# Editing a minibinder against ribosome-binding factor A

The target is ribosome-binding factor A from an unclassified Candidatus Dependentiae bacterium, possibly a single domain of it.

Target sequence: MKSVSEIKRARKESQLQRVVSQLLLEQTLDDPILKGIFVNRAELNPKKTVCTVLFYSELGKEHFEKILQHLILYKPSLRSAIAREVPGRYTPDIVFRYDDQLIKQLALENLIESLKD

Starting binder, 93 residues: SAFEAMVEKLSEEEVKKLLEAVREAKREYLEKNMSIEEFEKMFRIVSFKYLKGPFLIFLYLFVMKRVRKGETPEEALNKAREFLEERLRRLEQ

Structure prediction before any mutation:
Amino acid sequence: MKSVSEIKRARKESQLQRVVSQLLLEQTLDDPILKGIFVNRAELNPKKTVCTVLFYSELGKEHFEKILQHLILYKPSLRSAIAREVPGRYTPDIVFRYDDQLIKQLALENLIESLKD
Amino acid sequence: SAFEAMVEKLSEEEVKKLLEAVREAKREYLEKNMSIEEFEKMFRIVSFKYLKGPFLIFLYLFVMKRVRKGETPEEALNKAREFLEERLRRLEQ
Repeated sequence: MKSVSEIKRARKESQLQRVVSQLLLEQTLDDPILKGIFVNRAELNPKKTVCTVLFYSELGKEHFEKILQHLILYKPSLRSAIAREVPGRYTPDIVFRYDDQLIKQLALENLIESLKD
Repeated sequence: SAFEAMVEKLSEEEVKKLLEAVREAKREYLEKNMSIEEFEKMFRIVSFKYLKGPFLIFLYLFVMKRVRKGETPEEALNKAREFLEERLRRLEQ
């Protein structure tokens, strides 16, 4: 029972990640404000009411924070696409955040490479 | 690099998907005579076709860092392919 519920949540999480990533790629490919922004992953909370989309920015976290208000303009399109393509009774609320864990890994690797010069 | 570290953790299926992305990107680049800006956009699209978030990001950054430092897209893609093929050979033993 617990295992079945977690399997369903994980499947919905994966579907949400695919739909959000595809839509954001398609809508932002030529949007110069969003240049260098990537969706890394999406997380669905245990109650399936909130989907947190985690981003990486080539220009850093401060850049992501500056463009966040622009990125929020895409939420209605994302929710509409999710409602259309992801099975379920309710479309979760969408929250955008920076993926701090990923950036720590990349920053360490860049430092190591610069020391080898 | 993060890409090199990632490659060592990949399953055979994941390595094959990254190789498909690299091969398609190289084919597209060579067939269409792209500028670097066009390559960058195409490479994001091709990478997304085959890859999930962290794999996409690590591969993309590995290639684009090399291109931005002066390697051609073909040279940078070949370097990624070398790491991936090495990993695949070890997995297929």

The site spans target helices bearing Leu25, Leu29, Leu102 and Leu106, strands bearing Phe38, Asn40 and Tyr56, and a loop bearing Glu58. The binder meets it mainly with its third and fourth helices. All structures and binding changes here are computed, not measured.

## Trial 1: Lys52→Gln

Binder Lys52, in a loop, only grazes target Gln17. In this model, glutamine appears to improve binding, and the edit joins the current lead. Gln52 rests against target Arg18, which also gains a backbone hydrogen bond with binder Phe48. Removing a positive charge may ease the approach to that arginine.

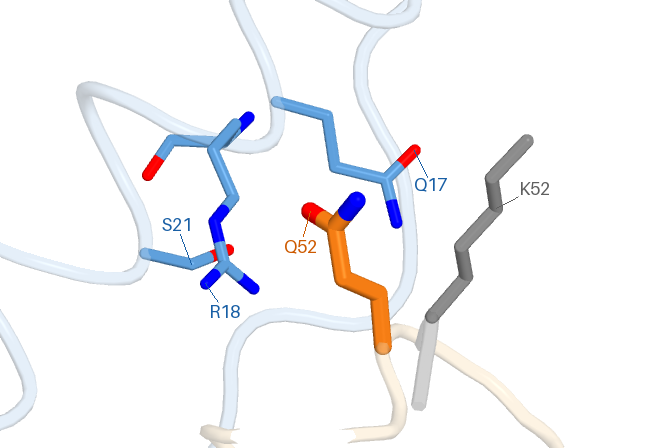
Lys52→Gln, with the old side chain gray, the new one orange, and target Gln17, Arg18 and Ser21 blue. The close-ups each come from a single predicted structure, whose polar contacts are dashed; the text counts only contacts that most of the models share.

## Trial 2: Phe48→Met

Binder Phe48, on helix 3, lies against target Arg18, Ser21, Gln22 and Leu25. According to the structural model, methionine decreases binding. It keeps only Ser21 and Leu25, suggesting that a flexible chain covers this patch less well than a broad ring.

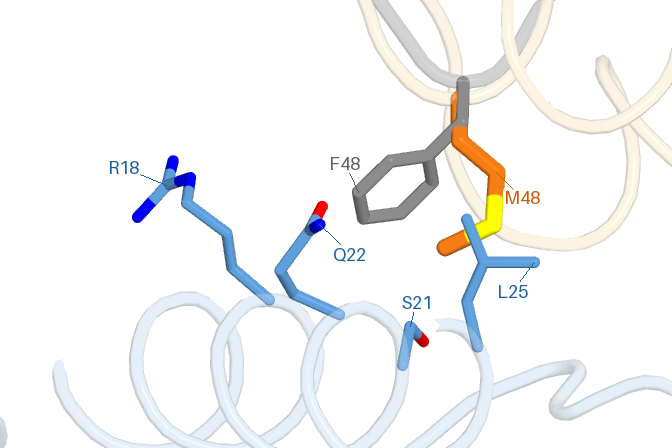
Phe48→Met beside target Arg18, Ser21, Gln22 and Leu25.

## Trial 3: Ile45→Val

Binder Ile45, on helix 3, touches target Leu29. With valine, predicted binding is about unchanged, so isoleucine stays. Valine still reaches Leu29, and the extra methyl group seems dispensable.

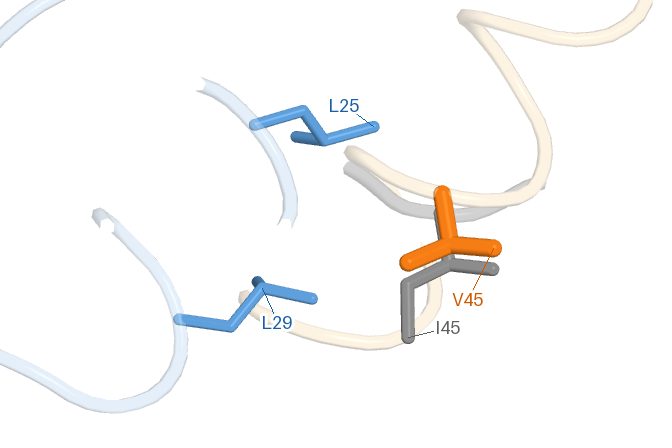
Ile45→Val beside target Leu25 and Leu29.

## Trial 4: Ala5→His

Binder Ala5, on helix 1, sits against target Glu109. Should histidine be adopted, the target is expected to be held about equally tightly, so alanine stays. The ring also meets Glu109, apparently finding room but nothing more to gain.

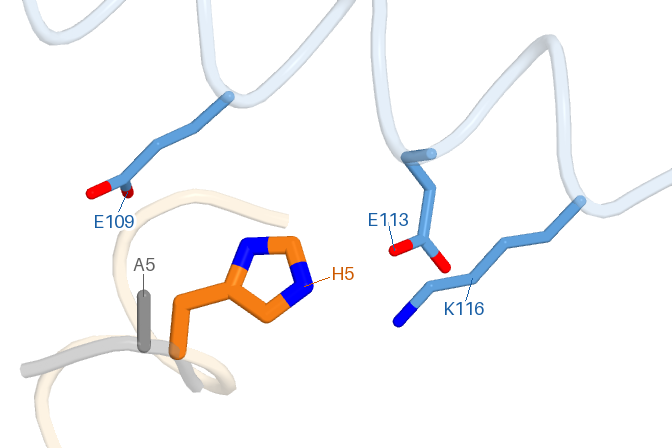
Ala5→His near target Glu109, Glu113 and Lys116.

## Trial 5: Tyr60→Phe

Binder Tyr60, on helix 4, contacts target Phe38 and Glu58, hydrogen-bonding to the latter. In this model, phenylalanine appears to weaken binding. The ring keeps Phe38 but loses Glu58. Contacts shift elsewhere too, but the missing hydroxyl is the simplest explanation.

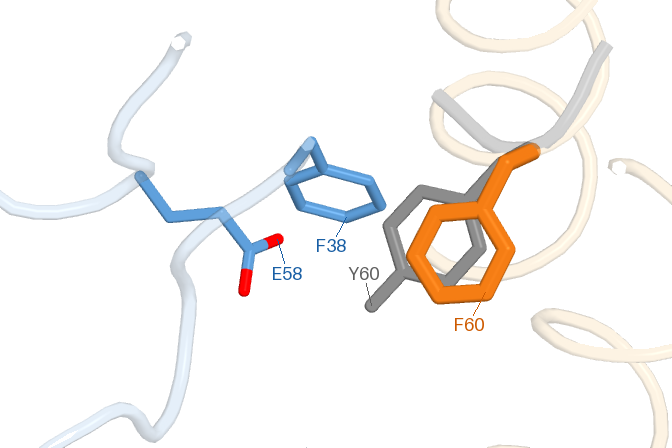
Tyr60→Phe beside target Phe38 and Glu58.

## Trial 6: Ile45→Phe

An aromatic ring replaces binder Ile45, the neighbor of target Leu29. According to the structural model, binding drops sharply. No reliable arrangement of the complex emerges. Since valine is tolerated, the ring may simply be too bulky.

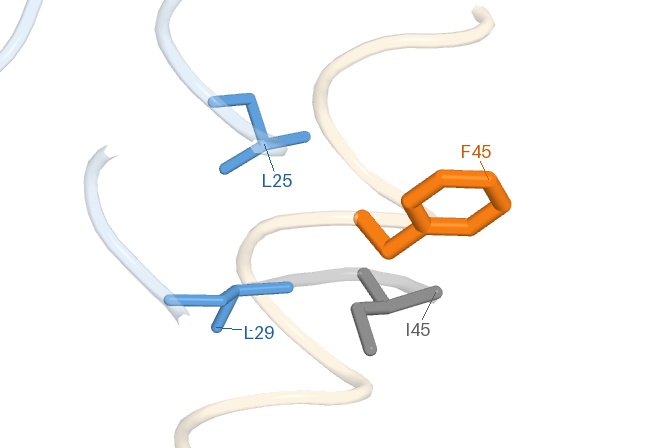
Ile45→Phe near target Leu25 and Leu29.

## Trial 7: Leu61→Ala

Binder Leu61, on helix 4, leans on target Tyr56. The prediction for alanine is much weaker binding than the current lead's. The binder cannot be placed with confidence, perhaps because trimming leucine leaves a gap in the hydrophobic packing.

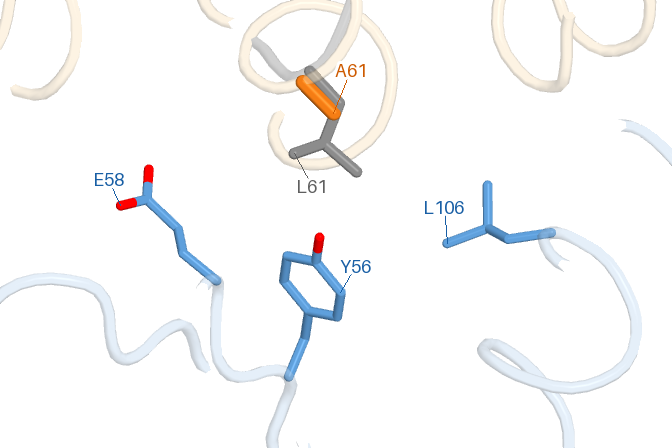
Leu61→Ala near target Tyr56, Glu58 and Leu106.

## Trial 8: Leu61→Asn

The same binder leucine, against target Tyr56, becomes a polar residue of similar size. Should asparagine be adopted, the target is expected to be held far more weakly. The placement is again uncertain. Together with alanine, this suggests the position needs both volume and hydrophobicity.

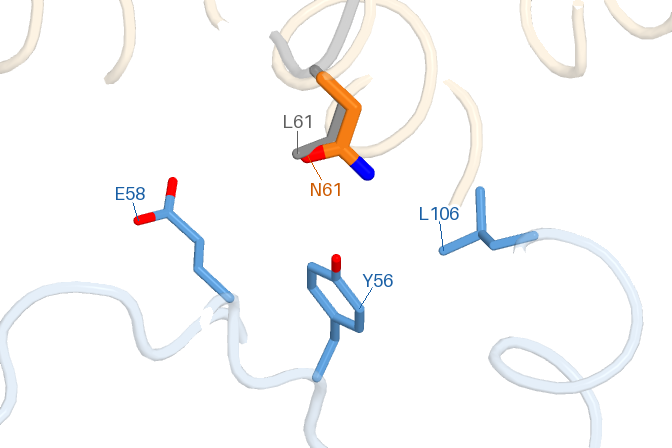
Leu61→Asn near target Tyr56, Glu58 and Leu106.

## Trial 9: Arg44→Tyr

Binder Arg44, on helix 3, lies along target Leu25 and Phe38 and hydrogen-bonds to Thr28 and the Ile37 backbone. In this model, tyrosine appears to make binding far worse. No dependable complex results. A rigid ring probably cannot reproduce arginine's flexible reach and hydrogen-bonding tip.

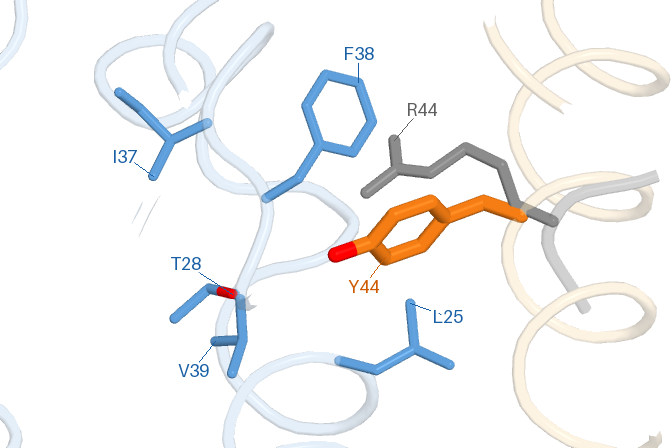
Arg44→Tyr among target Leu25, Thr28, Ile37 and Phe38.

## Trial 10: Gln52→Ser

Binder Gln52 rests on target Arg18. According to the structural model, serine decreases binding. It loses Arg18 and merely brushes Gln17. Removing lysine's charge therefore seems insufficient: glutamine's length probably matters too.

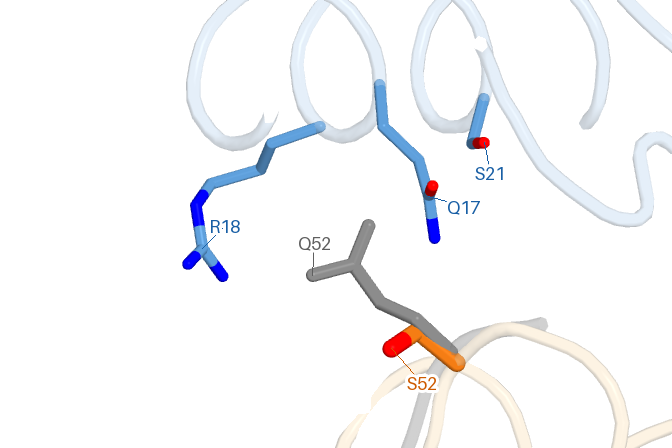
Gln52→Ser near target Gln17, Arg18 and Ser21.

## Trial 11: Arg44→Val

Binder Arg44, which links target Leu25, Thr28, Ile37 and Phe38, becomes short and nonpolar. Predicted binding is weaker than for the current lead. Valine touches Leu25 and Leu29 but gives up Phe38 and the hydrogen bonds. It costs less than tyrosine, perhaps because it fits more easily.

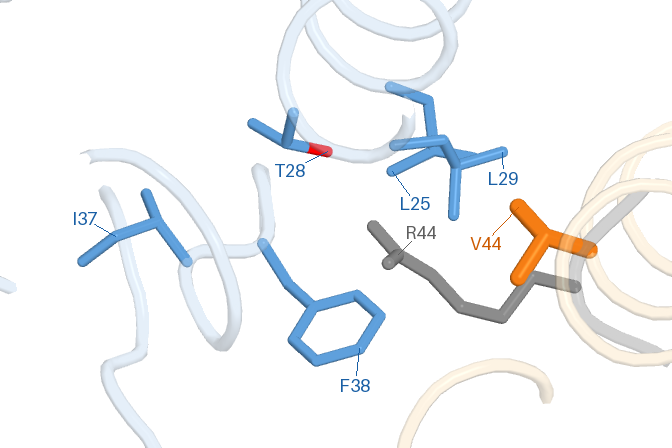
Arg44→Val among target Leu25, Thr28, Leu29, Ile37 and Phe38.

## Trial 12: Leu51→Phe

Binder Leu51, in a loop, has no consistent contact with the target. Should phenylalanine be adopted, the target is expected to be held far more tightly, and this design becomes the current lead.

Phe51 has no consistent target contact either, but the interface nearby changes. Binder Pro54 now meets target Arg41, while binder Phe55 settles against target Asn40 and forms a backbone hydrogen bond with it. Some contacts disappear, including binder Leu56 with target Phe38 and binder Phe48's hydrogen bond to target Arg18. The ring plausibly acts indirectly, reshaping the loop to suit the target's strand.

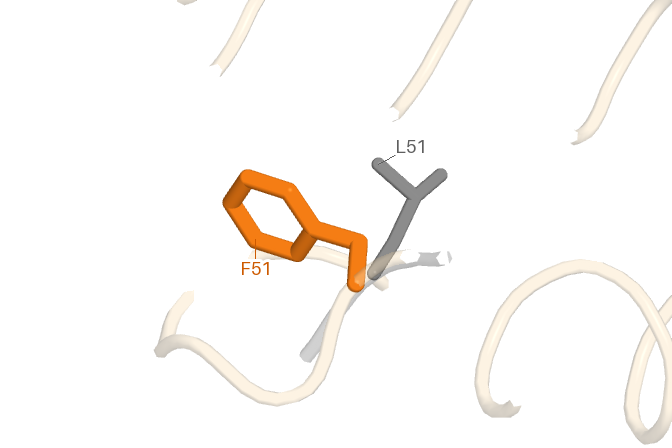
Leu51→Phe, with no target residue close enough to draw.

## Trial 13: Pro54→Lys

Binder Pro54, in that loop, touches target Arg41. In this model, lysine appears to weaken binding greatly. Lys54 makes a backbone hydrogen bond with target Asn40, but binder Phe55 loses its hold on Asn40 and Arg41. Proline's rigidity may support the loop, and a positive charge may be unwelcome near arginine.

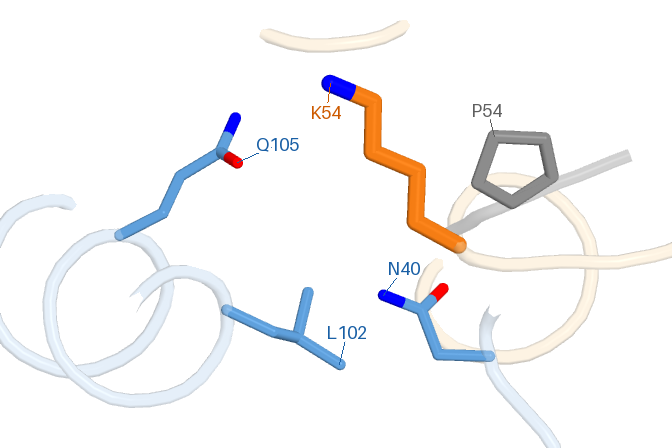
Pro54→Lys near target Asn40, Leu102 and Gln105, with the old binder overlaid on the new pose.

## Trial 14: Arg68→Tyr

Binder Arg68, on helix 4, forms a salt bridge with target Glu58. According to the structural model, tyrosine greatly decreases binding. It makes no lasting target contact, so the lost charge pair is the likely cause.

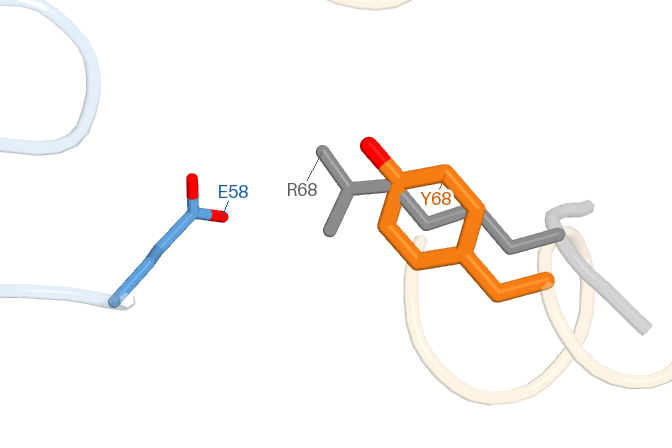
Arg68→Tyr near target Glu58.

## Trial 15: Ile45→Phe

Binder Ile45, still against target Leu29, becomes phenylalanine again, now with Phe51 present. Predicted binding falls far below the current lead's. The ring touches target Leu25, Glu26 and Leu29, yet this wider footprint does not help. The contacts do not explain the loss, though crowding would fit both attempts.

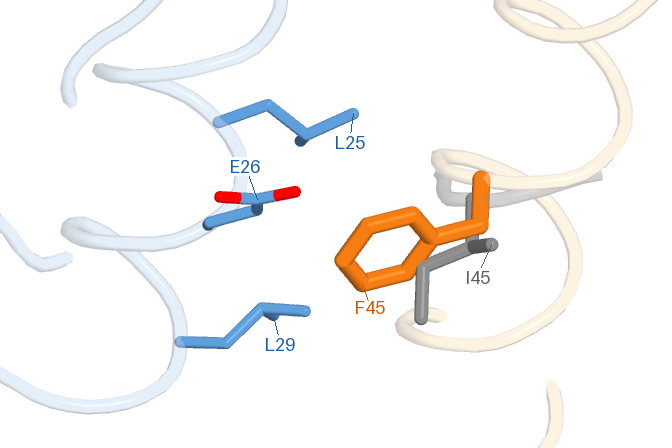
Ile45→Phe beside target Leu25, Glu26 and Leu29.

## Trial 16: Ser1→Glu

Ser1, at the binder's N-terminus, skims target Glu109 and Glu113. Should glutamate be adopted, the target is expected to be held more weakly. Glu1 keeps only a faint contact with Glu109, and repulsion from this acidic patch is a plausible reason.

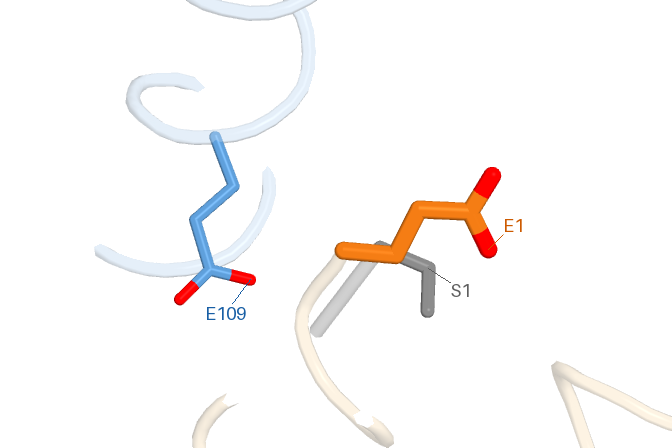
Ser1→Glu near target Glu109.

## Trial 17: Ala2→Ile

Binder Ala2, on helix 1, sits against target Glu109. In this model, isoleucine appears to leave the binder far worse at binding. It additionally reaches target Leu106, but binder Leu61 loses that same residue, and binder Phe55 loses target Leu102. The larger side chain may wedge these surfaces apart.

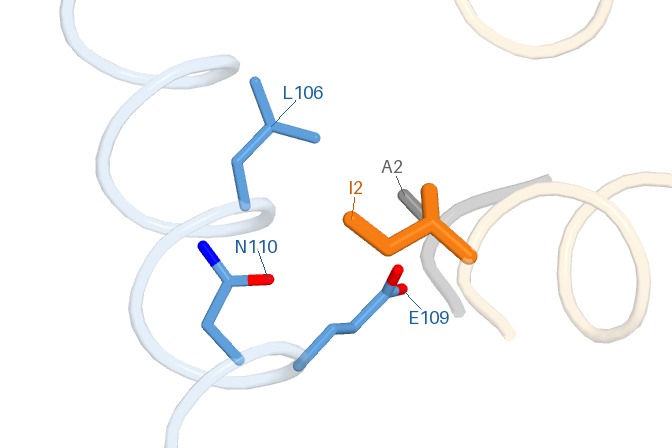
Ala2→Ile beside target Leu106, Glu109 and Asn110.

## The resulting design

The best design carries Lys52→Gln and Leu51→Phe. It is predicted to bind far better than the start, with a confidently modeled interface.

Final sequence: SAFEAMVEKLSEEEVKKLLEAVREAKREYLEKNMSIEEFEKMFRIVSFKYFQGPFLIFLYLFVMKRVRKGETPEEALNKAREFLEERLRRLEQ

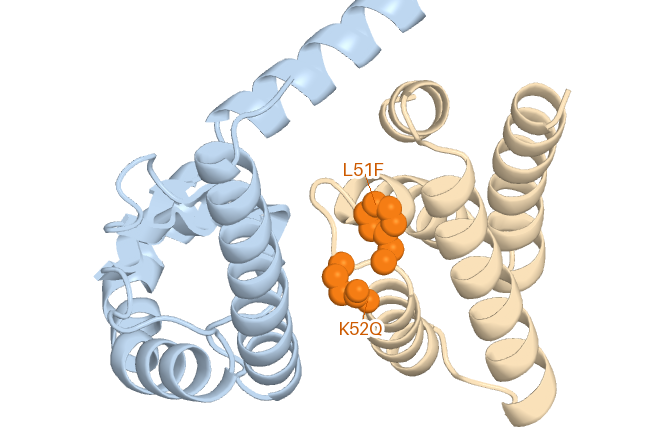
The final complex, with the target pale blue, the binder pale orange and the changed side chains as orange spheres.

## What this target wants

The predictions favor hydrophobic packing supported by well-placed polar groups. On binder helix 3, they favor a broad ring at 48 over target Ser21, Gln22 and Leu25, isoleucine or valine at 45 against Leu29, and arginine at 44 reaching Thr28 and the Ile37 backbone.

On binder helix 4, they favor leucine at 61, near target Tyr56 and Leu106, with tyrosine at 60 and arginine at 68 facing target Glu58. Binder Ile57 and Phe58 also cover the hydrophobic surface around target Leu102, though neither was edited.

In the binder's loop, they favor glutamine at 52 beside target Arg18, along with phenylalanine at 51 and proline at 54, which seem to position Phe55 against target Asn40 and Arg41.

They disfavor bulk at binder positions 2 and 45, a small or polar residue at 61, a negative charge at 1, and replacements that give up the polar interactions at 44, 60 or 68.